Client: The target is a C2 domain of human Synaptotagmin-1: KLGDICFSLRYVPTAGKLTVVILEAKNLKKMDVGGLSDPYVKIHLMQNGKRLKKKKTTIKKNTLNPYYNESFSFEVPFEQIQKVQVVVTVLDYDKIGKNDAIGKVFVGYNSTGAELRHWSDMLANPRRPIAQWH

The starting nanobody is: QVQLVESGGGMVQPGGSLRLSCAASGFTFEFGIMSWVRRAPGKGPEWVSTISPFSDRKDYADSVKGRFTISRDNAKNTLYLQMNSLKPEDTALYYCAKFEHLEGEKHDYWGQGTQVTVSS

Predicted complex (target, then binder):
Amino acid sequence: KLGDICFSLRYVPTAGKLTVVILEAKNLKKMDVGGLSDPYVKIHLMQNGKRLKKKKTTIKKNTLNPYYNESFSFEVPFEQIQKVQVVVTVLDYDKIGKNDAIGKVFVGYNSTGAELRHWSDMLANPRRPIAQWH
Amino acid sequence: QVQLVESGGGMVQPGGSLRLSCAASGFTFEFGIMSWVRRAPGKGPEWVSTISPFSDRKDYADSVKGRFTISRDNAKNTLYLQMNSLKPEDTALYYCAKFEHLEGEKHDYWGQGTQVTVSS
Repeated sequence: KLGDICFSLRYVPTAGKLTVVILEAKNLKKMDVGGLSDPYVKIHLMQNGKRLKKKKTTIKKNTLNPYYNESFSFEVPFEQIQKVQVVVTVLDYDKIGKNDAIGKVFVGYNSTGAELRHWSDMLANPRRPIAQWH
Repeated sequence: QVQLVESGGGMVQPGGSLRLSCAASGFTFEFGIMSWVRRAPGKGPEWVSTISPFSDRKDYADSVKGRFTISRDNAKNTLYLQMNSLKPEDTALYYCAKFEHLEGEKHDYWGQGTQVTVSS
């Protein structure tokens, strides 16, 4: 396990608005020897294997326990909400070269366990944000 | 509409204690990361403390560690700052703050502040 991430999910069915708030991460594993981590988070909205939208947080310098509190909204009509996935990827920024993924989690279509429970809780509580650690 | 209302400030002697409160509304408080910030006379804002939504993380500026304790009561939508062993250097206007980004844009919310004055 490469660390933990906390985010909230909210869906407003009448507006077709899905909101993801990246709250914080903790205990992230360093990807580079001797270096300091500069984590950020990518959020991809996926359907049928295709990336429909992507968003990313700011980069938090020199920390394995970043606070974000960054909100991102996606338009997902009610008839489509059961067909999408939200993929949350934590990456370590490297300004010279390739950014390495630290960890990845997805919720929504085909998710299981705690991830499915989070998605289901969101749908069962319309207009309310539901936060969970992953 | 995010609203933050601070209270509990006042005048105290050095070594005294005060407890600040911040009443929050207009957002789901129990999922918010919350901070205290202070502004001393003639100075810019100084971060004091931050608390996570589940209170499992609490962070403090070095100048207040061991003397101040941040806490929250999610059932009452209230943020607290217990300030002990107060020093004249702690004299400032104290703000309850919520720092966030919405669609990549920085949004900072502050209350009106509550004045703390520490003098002999």

Consultant: All structures and all gains or losses in binding discussed here are computed predictions, with no measurement to confirm them.

Client: Numbering sequentially along each chain, how does the nanobody fare with R57M/E103F?

Consultant: It ranks lower than the start. In the starting nanobody, R57 in CDR2 forms a salt bridge with target E24, and E103 in CDR3 forms another with target K55. Hydrophobic replacements can make neither, and the design has no reliable docked position. Lost charge pairing is a likely cause, though the two changes cannot be judged separately here.

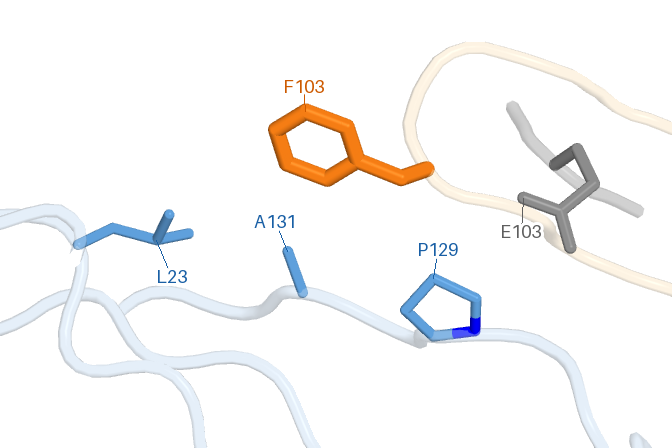
E103F with the old binder overlaid on the new pose, showing the old side chain in gray, the new in orange and target L23, P129 and A131 in blue. The close-ups each come from a single predicted structure, whose polar contacts are dashed; a bond that most other predictions lack is treated as absent in the text.

Client: What about E103Y alone?

Consultant: It is predicted to bind worse, so the start remains the current lead. Besides pairing with K55, E103 makes a backbone-to-backbone hydrogen bond with target S71 and lies against F72 and S73. With tyrosine, the binding mode becomes uncertain. A bulky neutral ring seems a poor substitute for a carboxylate facing a lysine.

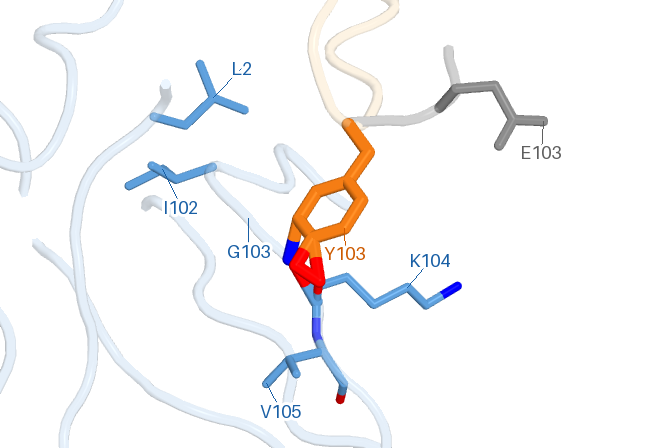
E103Y with target L2, I102, G103, K104 and V105, the old binder overlaid on the new pose.

Client: What does F31Y do in CDR1?

Consultant: The modelled interface improves, and this design becomes the current lead. Phenylalanine rests against target P129, I130 and A131. Tyrosine keeps those contacts and adds a hydrogen bond to the P129 backbone, while binder I33 gains contact with target N69. The added bond, made without giving up any packing partner, may explain the gain.

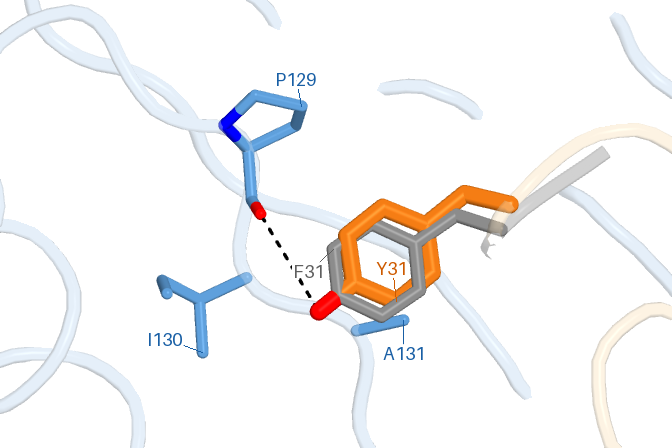
F31Y with target P129, I130 and A131.

Client: And the same substitution in CDR2, F54Y?

Consultant: That is expected to reduce affinity sharply. In the current lead, F54 sits against target A131 and W133, whereas the tyrosine design cannot be placed with confidence. This nonpolar patch may have neither room for a hydroxyl nor a partner to compensate for stripping away its water.

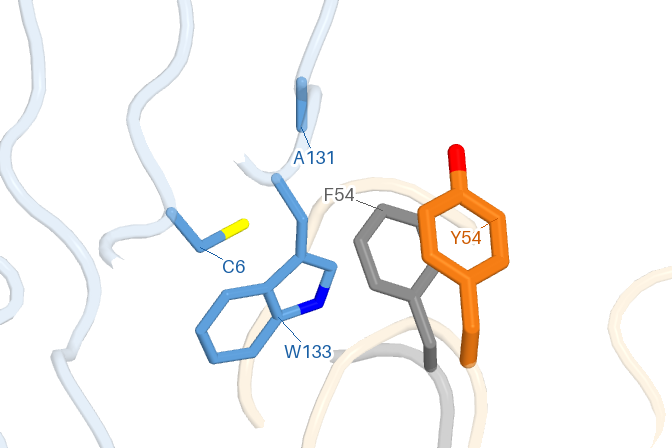
F54Y with target C6, A131 and W133.

Client: How does D59L/E103Q compare?

Consultant: It ranks far lower. D59 in CDR2 touches target Y67 and hydrogen-bonds to it, a bond that a leucine side chain cannot make. Glutamine keeps roughly the shape of E103 but lacks the charge that pairs with target K55. No dependable pose emerges, and either loss, or both, could be responsible.

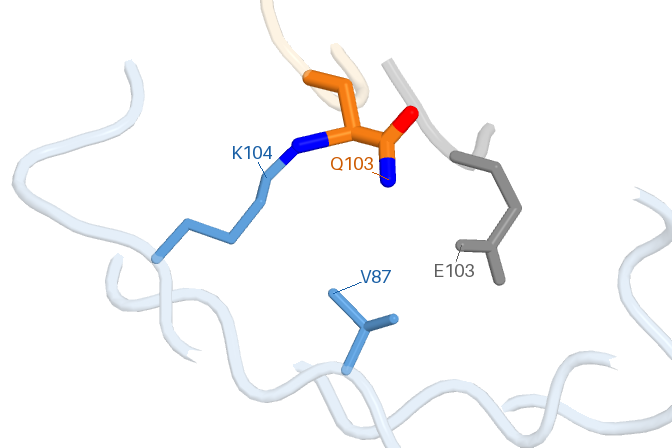
E103Q with target V87 and K104, the old binder superimposed on the new pose.

Client: What happens with P53Y/R57Q, both in CDR2?

Consultant: The modelled interface deteriorates severely. P53 only grazes target L23 and E24, but R57 pairs with E24, hydrogen-bonds to target Y67 and the N65 backbone, and packs against both. The new contacts are uncertain. Glutamine gives up the positive charge, and tyrosine in place of proline could crowd or loosen the loop, so the cause is ambiguous.

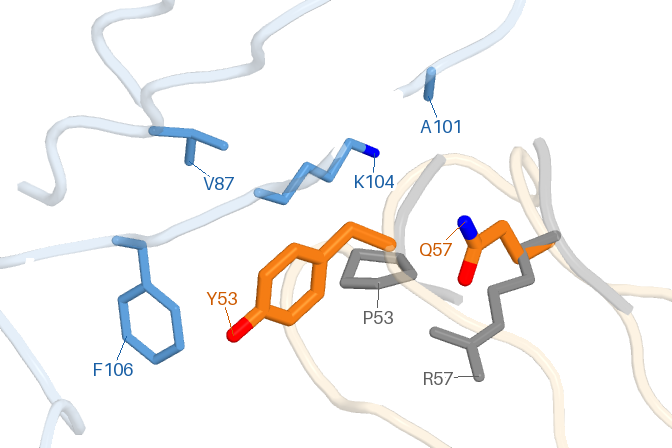
P53Y/R57Q with target V87, A101, K104 and F106, the old binder superimposed on the new pose.

Client: And R57I by itself?

Consultant: It is predicted to be highly damaging, and leaves the nanobody without a convincing placement. This time the loss belongs to position 57 alone. Short, branched isoleucine offers no charge for target E24 and no side-chain hydrogen bonds for N65 or Y67, which suggests that this site needs arginine's reach and charged tip.

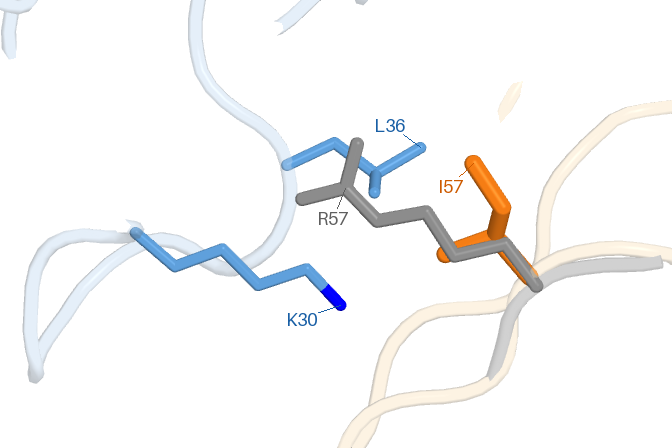
R57I with target K30 and L36, the old binder overlaid on the new pose.

Client: Moving to CDR3, what is the effect of F99T?

Consultant: The design is predicted to bind much worse. F99 hydrogen-bonds to target N69 through its own backbone, which threonine could also do in principle, yet the pose is no longer trustworthy. The contacts do not explain this. Perhaps the ring supports the shape of CDR3.

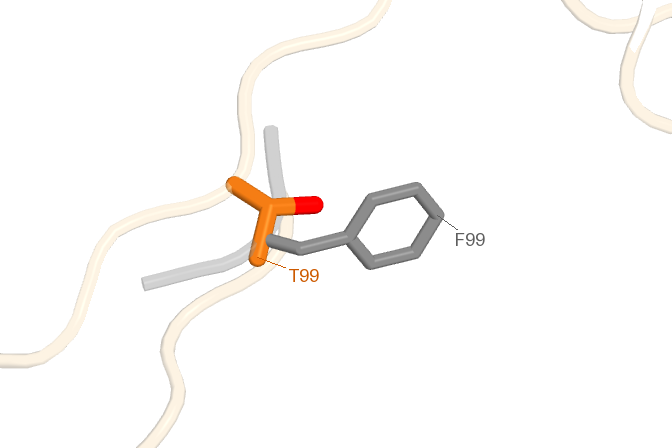
Close-up of F99T in the binder.

Client: What about I33S in CDR1?

Consultant: It ranks far below the current lead. I33 nestles against target L23, Y67 and N69, and with serine there is no well-defined complex. A small polar side chain would probably leave the leucine and the tyrosine ring without their hydrophobic partner.

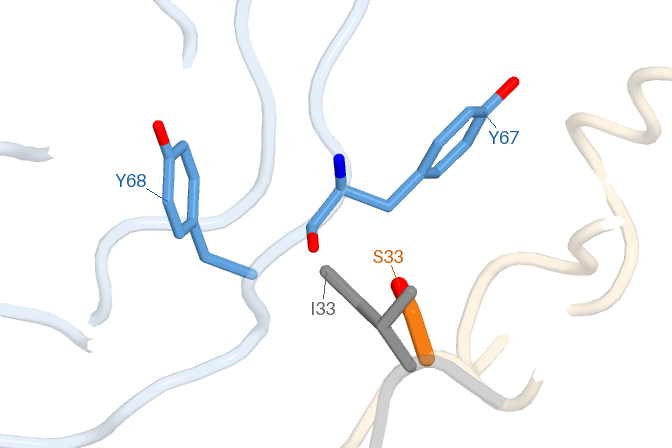
I33S with target Y67 and Y68, the old binder overlaid on the new pose.

Client: Returning to position 31, how does Y31I do?

Consultant: It is expected to enhance affinity, and it is carried forward. Isoleucine still touches target P129 and A131 but loses the I130 contact and the hydrogen bond to P129. Binder I33 also loses contact with target N69, and binder E103 loses some of its contact with target S73. These losses do not account for a gain. A compact aliphatic group may simply fit better, and tyrosine's hydrogen bond is evidently dispensable.

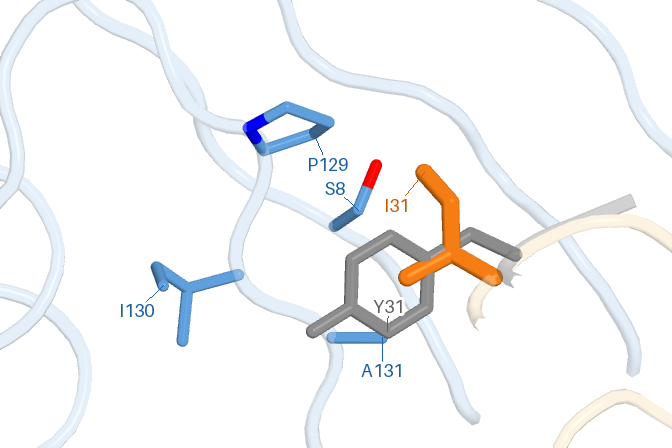
Y31I with target S8, P129, I130 and A131.

Client: What comes of D59I/E100L?

Consultant: The pair is predicted to be very damaging. D59 hydrogen-bonds to target Y67, and E100 in CDR3 leans on target N69. With both made hydrophobic, the docking is unreliable. This design and D59L/E103Q both remove the aspartate, hinting that its bond matters, but each carries a second change.

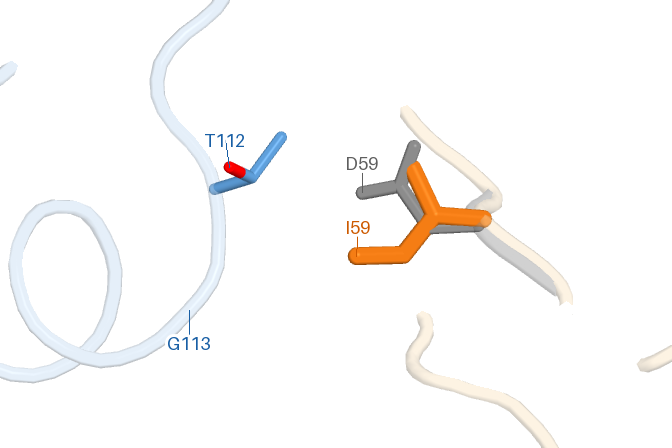
D59I with target T112 and G113, the old binder superimposed on the new pose.

Client: How about S52N/H101R?

Consultant: That design ranks higher, and both changes enter the current lead. In CDR2, S52 only brushes target E24 and Y67, while the longer asparagine packs against E24 and hydrogen-bonds to it. In CDR3, arginine keeps histidine's backbone bonds to target N69 and S71 and its contact with E70, and also reaches T58. Elsewhere, binder F54 gains contact with target C6, and binder D56 loses its salt bridge to target K26. Either change could supply the benefit.

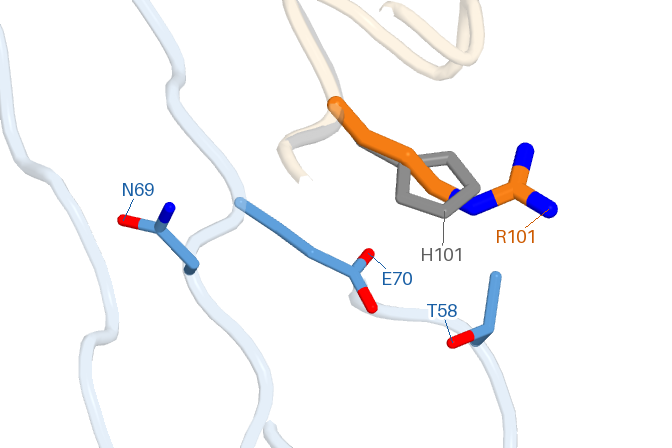
H101R with target T58, N69 and E70.

Client: What does N52D do from there?

Consultant: It is expected to reduce affinity, so asparagine stays. Aspartate still touches target E24, but the hydrogen bond is gone and two negative charges now sit close together. Because the side chains are nearly the same size, the likely cause is trading a hydrogen-bond donor for a repelling charge.

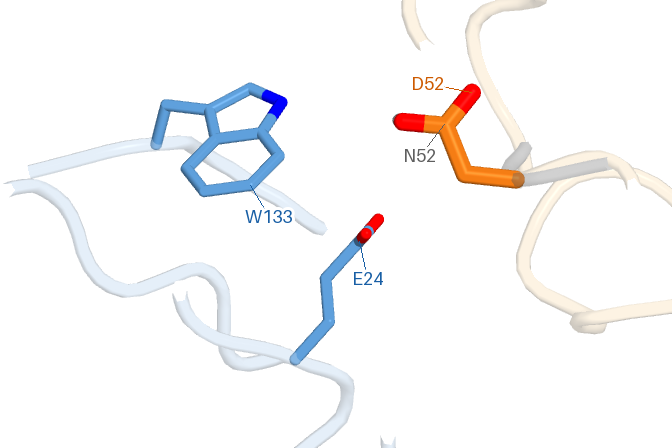
N52D with target E24 and W133.

Client: And T28F in CDR1?

Consultant: It is predicted to be advantageous and joins the current lead. Threonine contacts only target P129, whereas phenylalanine touches both P129 and R10. Aromatic rings often pack well against proline and arginine, so the broader contact plausibly explains the improvement.

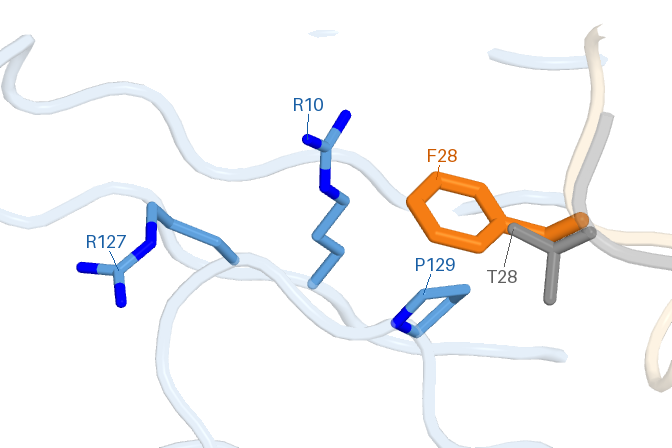
T28F with target R10, R127 and P129.

Client: How does E100H fare?

Consultant: It ranks about the same and is not adopted. Glutamate now hardly reaches target N69, while histidine rests against it. Binder I33 regains N69, binder I31 trades target A131 for S8, and binder R57 loses a hydrogen bond to the backbone of target A25. These shifts may roughly cancel.

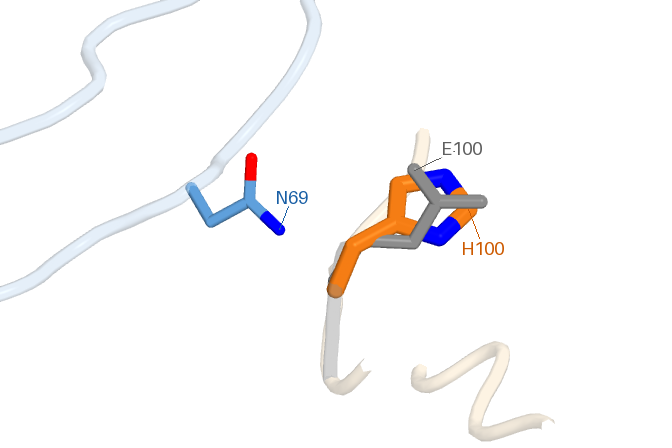
E100H with target N69.

Client: What about R101K?

Consultant: It is predicted to be tolerated, with no clear gain, so the current lead keeps arginine. Lysine makes the same contacts with target T58 and E70 and the same backbone bonds with N69 and S71. Either long, positively charged side chain appears to serve.

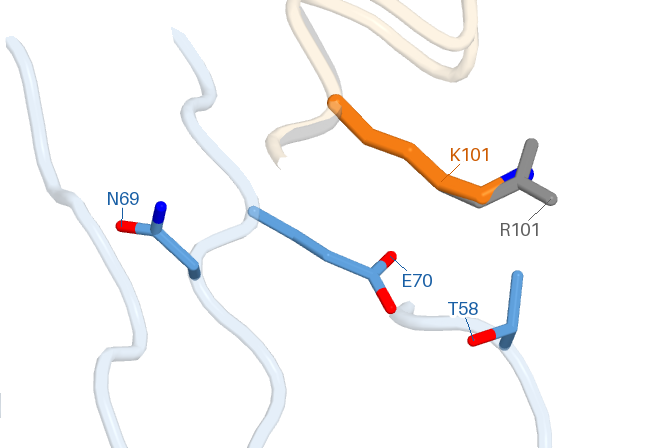
R101K with target T58, N69 and E70.

Client: Which design is best overall?

Consultant: The one carrying T28F/F31I/S52N/H101R, which ranks far higher than the start and has a confidently predicted interface. Its sequence is: QVQLVESGGGMVQPGGSLRLSCAASGFFFEIGIMSWVRRAPGKGPEWVSTINPFSDRKDYADSVKGRFTISRDNAKNTLYLQMNSLKPEDTALYYCAKFERLEGEKHDYWGQGTQVTVSS

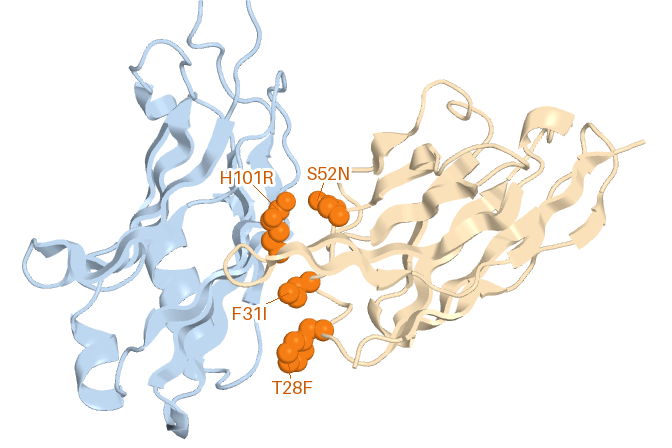
The whole final complex, with the target in pale blue, the binder in pale orange and the side chains of T28F/F31I/S52N/H101R as orange spheres.

Client: So what does this target want from a binder?

Consultant: The predictions favor matched charges at two sites, with binder R57 facing target E24 and binder E103 facing target K55. Also beside E24, binder position 52 does better with a neutral donor, asparagine, than with an acid. Binder D59 seems worth keeping for its bond to target Y67, although that evidence comes only from paired changes.

They also favor nonpolar packing, with binder I33 on target L23 and Y67, F54 on target C6, A131 and W133, I31 on target P129 and A131, and F28 on target R10 and P129. CDR3 bonds through its backbone to the target strand at N69 and S71. Within that loop, position 101 accepts arginine or lysine and position 100 accepts glutamate or histidine, while F99 is best retained.

The changes to avoid, by these predictions, are removing the charge at binder position 57 or 103, placing an acid at 52, adding a hydroxyl to F54, and shrinking I33 or F99 to a small polar residue.